Changing an antibody against arsenate reductase, side chain by side chain

The starting design is an antibody Fv, a VH domain paired with a VL domain, modelled against an arsenate reductase from Actinomycetes. Every structure and binding effect described here is a computational prediction, not a measurement.

Target, possibly one domain of the protein: MEIWHNPRCSKSRAAKQRLDDEGVEYTERRYLDDAPTAEELDHVLTLLGKEPWEIARTKEPAYPKLLEQDRAKWIAHMVANPSLIERPIIIDGDSAHIER

Starting design: VH: QVQLQESGPGLVQPSQSLSITCTVSGFSMTLSGFHWVRQSPGKGLEWLGVIFVSGTTYYNAAFISRLSISKDNSKSQVFFKMNSLQTNDTAIYFCVRMELFDYYRSYWGQGTLVTVSA VL: DVLMTQTPLSLPVSLGDQASISCRSSQTLLNGNSNTYIEWYLQKPGQSPKLLIYKVSNRASGVPDRFSGSGSGTDFTLKISRVEAADLGVYYCFQRFTAPYTFGGGTKLEIK

Folding the sequences together gives this model.
């Protein structure tokens, strides 16, 4: 189990606290400091059943208002600008969800 | 256990197309992407492209006009096609699985030699 | 595209020597303060490449601790503290941070 965690995000802190309270062993990924690769993000999006623009944070300065909806181009932009990635993401084997 | 095996034509004439099939066993096609790499005496290892789990492809810019990668999850096969071969495309071609998360392992096929000669 | 430049191209050693191989990228491979996806591979004669180091400094499973990776930004290094016969072959660095992914030109580690 892996959590893509931002300690400055209250929902991310709540999700981490839930995992701690349940005694779950997990890897904490500080994805702002340790950004995913394009392949890792593609994999997580596939587990979420989502396109990259569906999980992009629209209020971020790096949000690409003019980028065409092309999965490869969006993934490339989001791995270069990881603050765009909605959080937290819980990855558990063959499944993933965004916990808000 | 995990195995990747390339099957290619061996000898190709200039200007013809190359097709290689990578047969995969020992893990699920829906949980891994696949990379193609070639090796030649003049250029060493060259990354050619990847097909991600989603089917999204990325190609090396030098090959994008003549390369396509696809897969068939139900057959556990990855397909490599490159058009307009020339003699400098002579190389060993590898199918590669590069693991994500938790374990960073790299699984390479044995490679298939493709010789482009008139 | 990111160009990966390896030096030296050939590195002759005696068994038991230390060895150091350099890899330089044409672009900074940091995303904020993040680690870069620099990998090191060893290819022995007649074999496929095998992963030694991932994410700059982490040893892959089964890789002895005499192998160490380091670096940041544009400059990355693989060190072998005591070269053994099993370490001979061609070493490649590889960036897997941004597509298209790119290999270095290789460094042949060989006996003097």
């Amino acid at each position: 189990m892996e959590i893509w965690h931002n300690p400055r995000c209250s929902k991310s802190r709540a999700a981490k606290q839930r995992l701690d309270d349940e005694g779950v062993e997990y890897t904490e990924r500080r994805y702002l400091d340790d950004a995913p690769t394009a392949e890792e993000l593609d994999h997580v999006l596939t587990l979420l059943g989502k396109e990259p623009w569906e999980i992009a944070r629209t209020k971020e300065p790096a949000y690409p208002k003019l980028l065409e909806q092309d999965r490869a181009k969006w993934i490339a932009h989001m791995v270069a600008n990881p603050s765009l990635i909605e959080r937290p993401i819980i990855i558990d084997g063959d499944s993933a969800h965004i916990e808000r | 256990q995990v195995q990747l095996q390339e099957s290619g034509p061996g000898l190709v004439q200039p200007s013809q197309s190359l097709s290689i099939t990578c047969t995969v066993s020992g893990f699920s096609m829906t949980l891994s992407g696949f990379h193609w790499v070639r090796q030649s005496p003049g250029k060493g290892l060259e990354w050619l492209g990847v097909i991600f789990v989603s089917g999204t492809t990325y190609y090396n810019a030098a090959f994008i006009s003549r390369l396509s990668i696809s897969k068939d999850n139900s057959k556990s096969q990855v397909f490599f096609k490159m058009n307009s071969l020339q003699t400098n495309d002579t190389a060993i071609y590898f199918c590669v699985r590069m693991e994500l998360f938790d374990y960073y392992r790299s699984y390479w096929g044995q490679g298939t030699l493709v010789t482009v000669s008139a | 595209d990111v160009l990966m430049t390896q030096t030296p191209l050939s590195l002759p050693v005696s068994l038991g020597d230390q060895a150091s191989i350099s890899c330089r990228s044409s672009q900074t491979l940091l995303n904020g303060n993040s680690n870069t996806y620099i990998e090191w591979y060893l290819q022995k004669p007649g074999q496929s490449p095998k992963l030694l180091i991932y994410k700059v400094s982490n040893r892959a499973s089964g890789v002895p601790d005499r192998f160490s990776g380091s670096g940041s930004g544009t400059d990355f290094t693989l060190k072998i503290s005591r070269v053994e016969a099993a370490d001979l072959g061609v070493y490649y660095c590889f960036q897997r941070f941004t597509a298209p992914y790119t290999f270095g030109g290789g460094t042949k580690l060989e006996i003097k």

Numbering is sequential along each chain. Binder residues carry a VH or VL label, and unlabelled residues belong to the target.

The Fv sits across an acidic helix running from about A38 to L47. VH H35 hydrogen-bonds to E39. In CDR-H2, VH F52 lies against A38, E39 and D42, VH V53 rests on T46, and VH S54, VH T56 and VH Y58 reach R71 and A72 on another helix. In CDR-H3, VH L100 and VH F101 cover the stretch around E40 and H43, while VL Y37 in CDR-L1 hydrogen-bonds to R29 and E40. Each variant is built on the running best and compared with it, beginning with this design.

The predicted consequence of VH S54T is much weaker binding. The serine hydrogen-bonds to D42 and R71 and also holds D42 through its backbone. Threonine keeps a hydrogen bond to D42, but loses the backbone bond and merely leans on R71. Its extra methyl group probably makes the serine's geometry hard to reproduce. The starting design stays the running best.

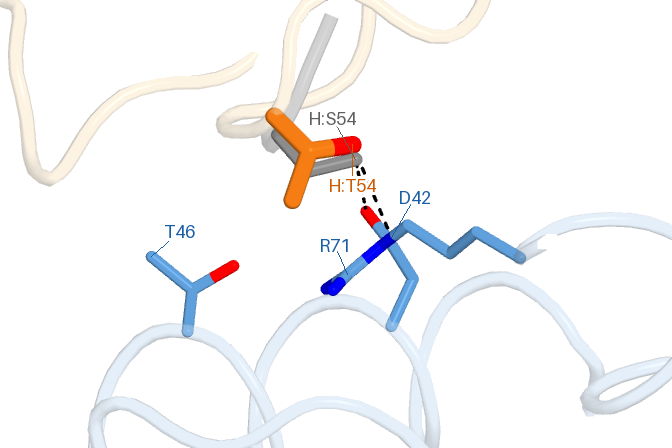
VH S54T beside D42, T46 and R71, with the old side chain in gray, the new one in orange and target residues in blue. The close-ups each come from a single predicted structure, whose polar contacts are dashed; only those that persist from model to model count as bonds in the text.

Introducing VL N31R leaves predicted affinity about the same. This CDR-L1 asparagine hydrogen-bonds to the backbone of V79, whereas arginine only grazes A35 and V79. The lost bond appears to matter little, and the new positive charge finds no acidic partner. The change is not kept.

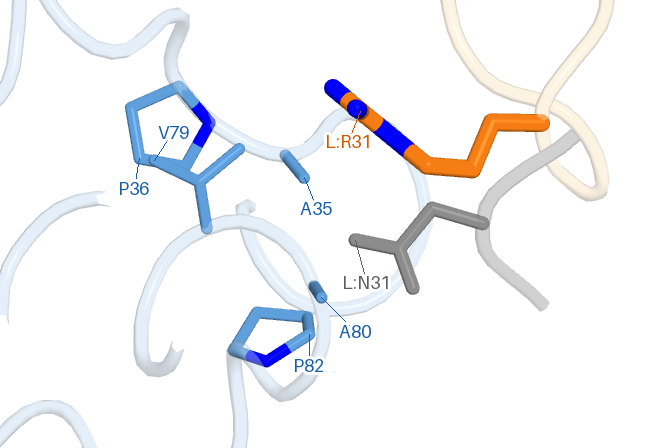
VL N31R near A35, P36, V79, A80 and P82.

With VH V53A, the computed verdict is improved binding. Alanine gives up the valine's contact with T46, but its backbone now hydrogen-bonds to D42. A smaller side chain may let CDR-H2 settle more comfortably against the helix. Elsewhere, VL N35 gains a hydrogen bond to D34. This variant becomes the running best.

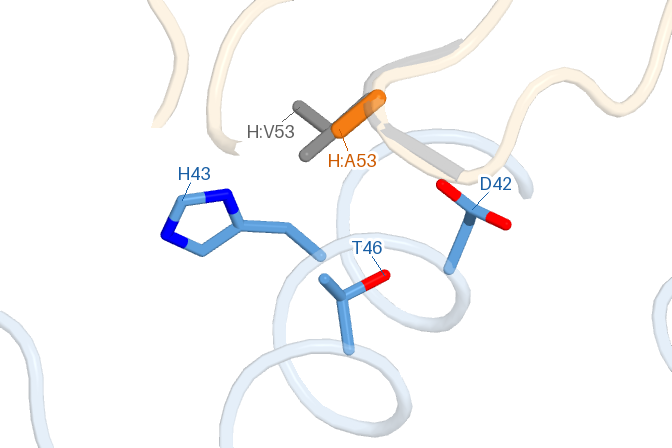
VH V53A with D42, H43 and T46.

The predicted result of VH T30K/F101S is roughly unchanged binding. At VH position 30 in CDR-H1, threonine and lysine alike only skim T46. Serine at VH 101 loses the phenylalanine's packing against E40 and H43 and makes no lasting contact. The ring may be less important than it looks, although the paired changes could mask each other. Neither is kept.

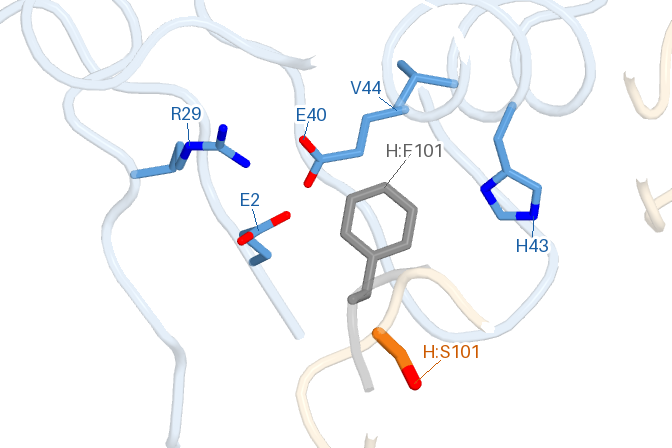
VH F101S with E2, R29, E40, H43 and V44.

Introducing VH L31V lowers predicted affinity. This CDR-H1 leucine rests against L47 and D94, and its backbone hydrogen-bonds to H43. Valine keeps the packing but loses that bond, and the bonds from VH A53 to D42 and from VH T56 to R71 go too. A shorter side chain that branches next to the backbone may shift how the loops sit. Leucine stays.

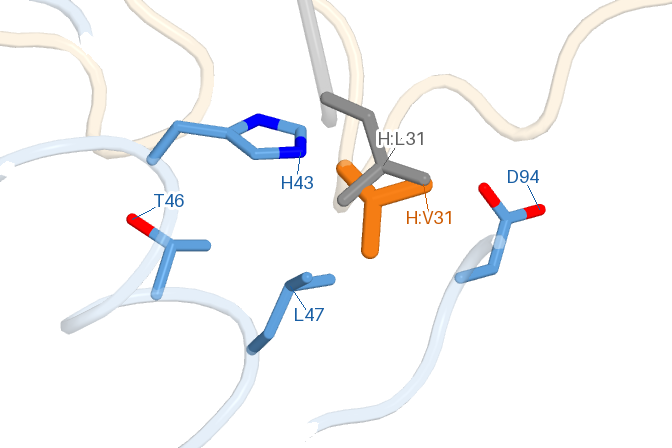
VH L31V among H43, T46, L47 and D94.

If VH T56E/VL Y37W is introduced, binding is expected to suffer. The threonine hydrogen-bonds to R71 and lies against A72. Glutamate might seem a natural partner for arginine, but it only packs against R71, with no salt bridge. The tryptophan trades the tyrosine's contact with T37 for one with E40, and VH Y58 loses its hold on A72. The cost cannot be assigned to either change, and both are dropped.

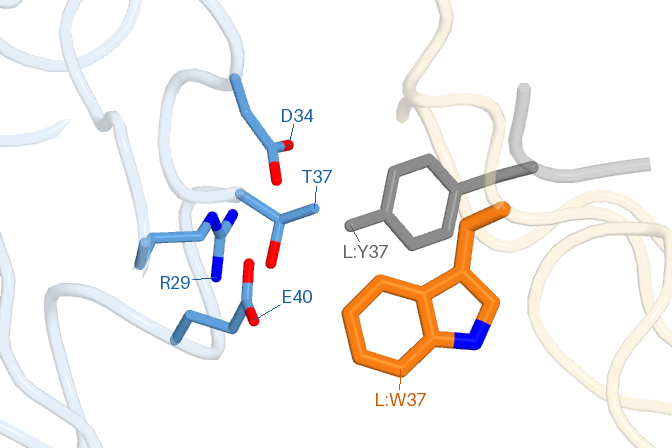
VL Y37W with R29, D34, T37 and E40.

The modelled consequence of VH L31E is far weaker binding. Glutamate loses the leucine's packing on L47 and D94 and its backbone bond to H43, which it now only brushes. Hydrogen bonds from VH A53 and VH S54 also disappear, despite new ones elsewhere. A negative charge is probably unwelcome between a hydrophobic leucine and an aspartate. Together with the valine result, this suggests that both shape and hydrophobicity matter here. The running best stands.

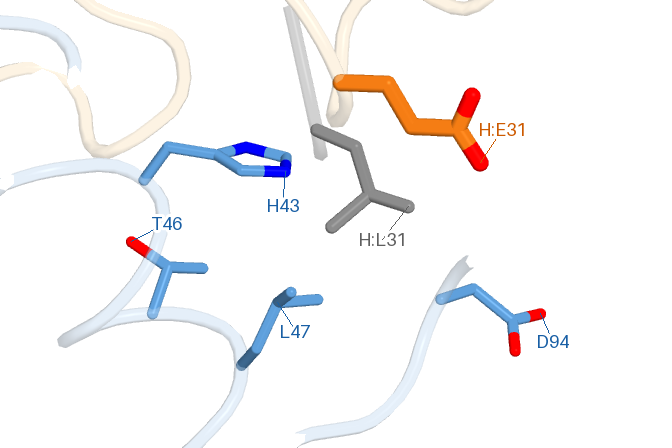
VH L31E among H43, T46, L47 and D94.

Introducing VH T56I raises predicted affinity. Isoleucine cannot make the threonine's hydrogen bond to R71, but it packs against both R71 and A72. Arginine has a hydrocarbon stem beneath its charged tip, and together with alanine this plausibly offers a good surface for a nonpolar side chain. The gain comes even though VH A53 loses its bond to D42 and VH Y58 lets go of A72. The new running best carries VH V53A/T56I.

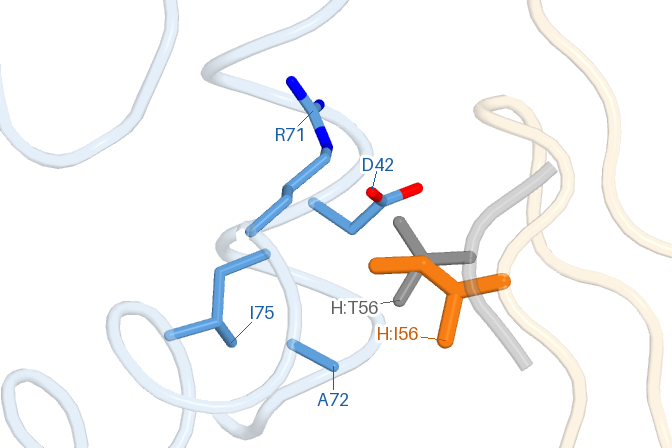
VH T56I with D42, R71, A72 and I75.

For VH F52R/VL Y37N, the predicted verdict is severe impairment. Arginine forms a salt bridge with D42 but loses the phenylalanine's contact with A38. Asparagine makes no stable contact, where the tyrosine hydrogen-bonds to R29 and E40 and packs on T37 and E40. VH L31 and VH S54 lose hydrogen bonds as well. Either change could be responsible, but the new salt bridge does not rescue the pair, and neither is kept.

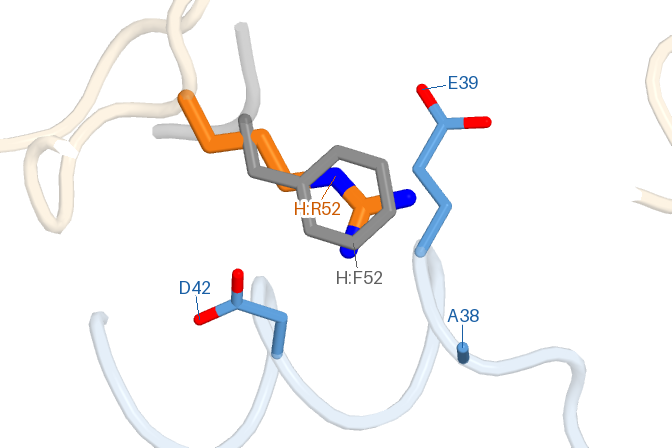
VH F52R with A38, E39 and D42.

The computed effect of VH Y104R/VL F97L is stronger binding. Neither tyrosine nor arginine at VH 104, in CDR-H3, holds a steady contact with the target. In CDR-L3, the phenylalanine only grazes T37 and the leucine makes no lasting contact, so direct contacts do not explain the gain.

The effect may be indirect: VH A53 recovers its bond to D42, VH Y103 hydrogen-bonds to E40, and VL N33 pairs backbone to backbone with D33, although VL Y37 loses its bond to E40. Added positive charge could also suit this acidic surface. Neither change is tested alone, and both join the running best.

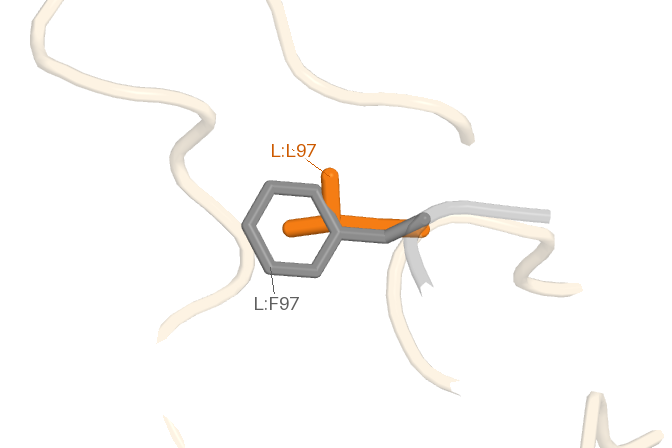
VL F97L, with no target residue close enough to be drawn.

Introducing VH G33L reduces predicted affinity. The CDR-H1 glycine hardly meets E39, while leucine packs against it. However, E39 loses its hydrogen bond to VH H35 and engages VL R96 and VL Y101 instead. The room left by glycine probably lets E39 reach the histidine, so filling a gap need not help. Glycine stays.

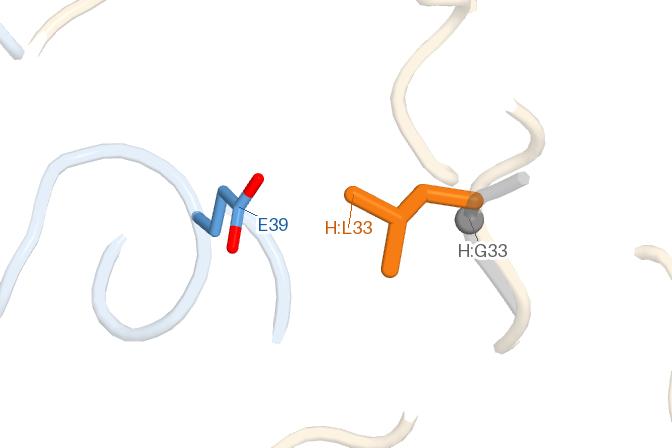
VH G33L next to E39.

If VH S54L is introduced, binding is predicted to worsen. Leucine has no polar side-chain group and packs against T46, abandoning the serine's hydrogen bonds to D42 and R71. Neighbouring VH A53 loses its backbone bond too. Nonpolar contact seems a poor substitute at this charged spot, and the change is dropped.

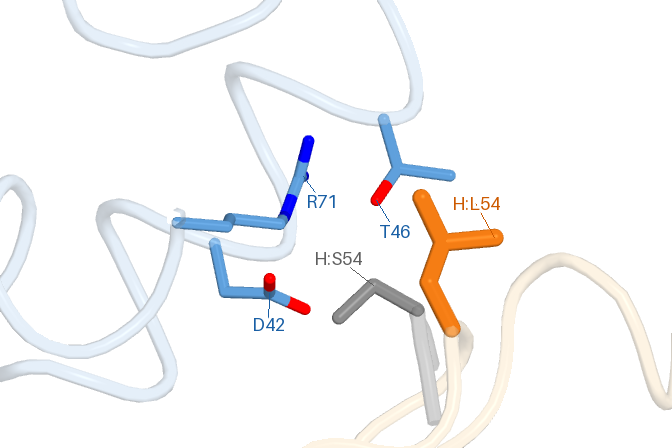
VH S54L with D42, T46 and R71.

The expected outcome of VL S34Y is essentially preserved binding. The CDR-L1 serine only skims D33 and D34, whereas tyrosine lies against both and reaches R30. Meanwhile VL N33 loses its backbone pairing with D33, so the extra packing may simply be offset. The running best is unchanged.

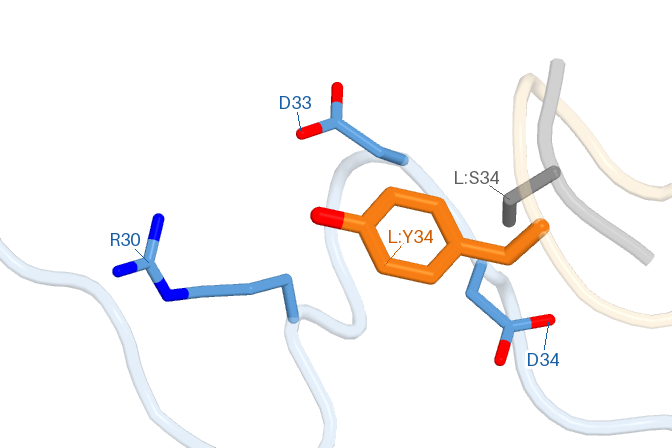
VL S34Y with R30, D33 and D34.

Introducing VH F101L keeps predicted affinity about level. Leucine covers E40 and H43 as the phenylalanine does, and exchanges V44 for another hydrophobic neighbour, I91. In line with the earlier variant carrying serine here, the position does not seem to need an aromatic ring. With no clear gain, the phenylalanine remains.

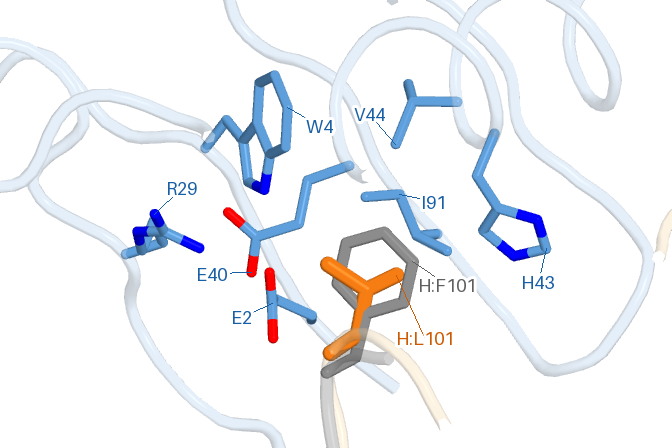
VH F101L with E2, W4, R29, E40, H43, V44 and I91.

With VH S54N, the modelled verdict is a large loss of binding. Asparagine hydrogen-bonds to D42 and packs on R71, but like threonine it loses the backbone bond to D42 and the hydrogen bond to R71. VH A53 also lets go of D42. Polarity alone is apparently not enough: every replacement tried is bigger than serine, and none reproduces its bonding. Serine stays.

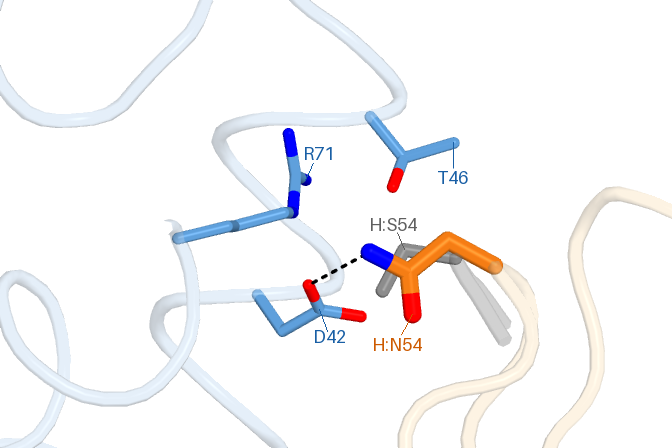
VH S54N with D42, T46 and R71.

The predicted consequence of VH I56N/VL N31H is greatly weakened binding. Asparagine at VH 56 only brushes D42, R71 and A72, giving up the isoleucine's packing. In the running best, VL N31 now hydrogen-bonds to D34 and the backbone of A35, and histidine keeps no steady contact there. The result fits a preference for nonpolar packing at VH 56, but either change could account for it. Both are dropped.

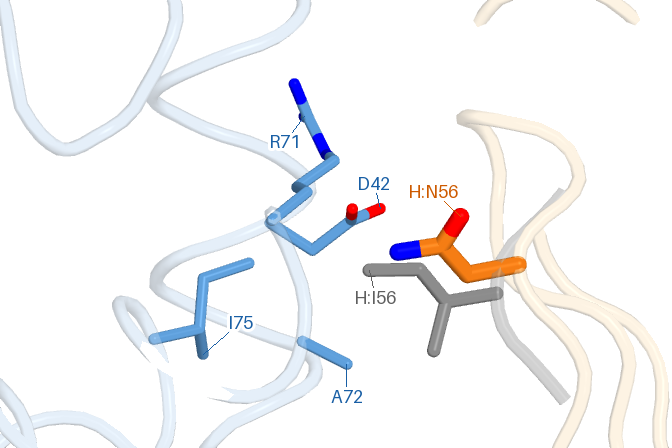
VH I56N with D42, R71, A72 and I75.

The best design overall carries VH V53A/T56I/Y104R and VL F97L. It is predicted to bind far better than the start, and its interface is modelled with confidence.

Final design: VH: QVQLQESGPGLVQPSQSLSITCTVSGFSMTLSGFHWVRQSPGKGLEWLGVIFASGITYYNAAFISRLSISKDNSKSQVFFKMNSLQTNDTAIYFCVRMELFDYRRSYWGQGTLVTVSA VL: DVLMTQTPLSLPVSLGDQASISCRSSQTLLNGNSNTYIEWYLQKPGQSPKLLIYKVSNRASGVPDRFSGSGSGTDFTLKISRVEAADLGVYYCFQRLTAPYTFGGGTKLEIK

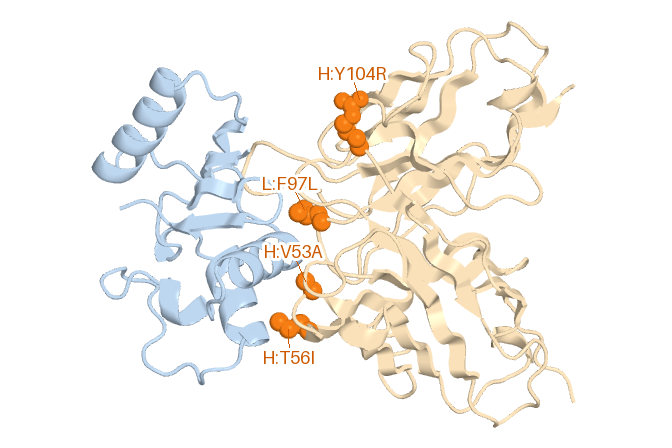
The whole final complex, with the target in pale blue, the binder in pale orange and side chains that differ from the start as orange spheres.

The predictions favor a binder that fits closely along the acidic helix and bridges across to R71. That means small residues at the tip of CDR-H2: alanine at VH 53, with its backbone bonded to D42, and serine at VH 54, bonding to D42 and R71. They favor nonpolar side chains on either side, with isoleucine at VH 56 over R71 and A72 and leucine at VH 31 against L47 and D94. Glycine at VH 33 appears to leave room for E39 to meet VH H35.

VH F52 and VL Y37 look worth keeping, though they are only changed in pairs, and VH Y104R/VL F97L is favored only as a pair. VH L100, VH F101 and VH Y103 cover the area around E40, and the CDR-L1 asparagines hold the loop from D33 to A35. VH 101 and VL 34 appear to tolerate other side chains.

The predictions argue against larger residues at VH 54, bulk at VH 33, and a shorter or acidic side chain at VH 31. They also give little reason to chase a salt bridge or extra packing if it disturbs the hydrogen bonds to E39, D42, H43 and R71 that the final design makes.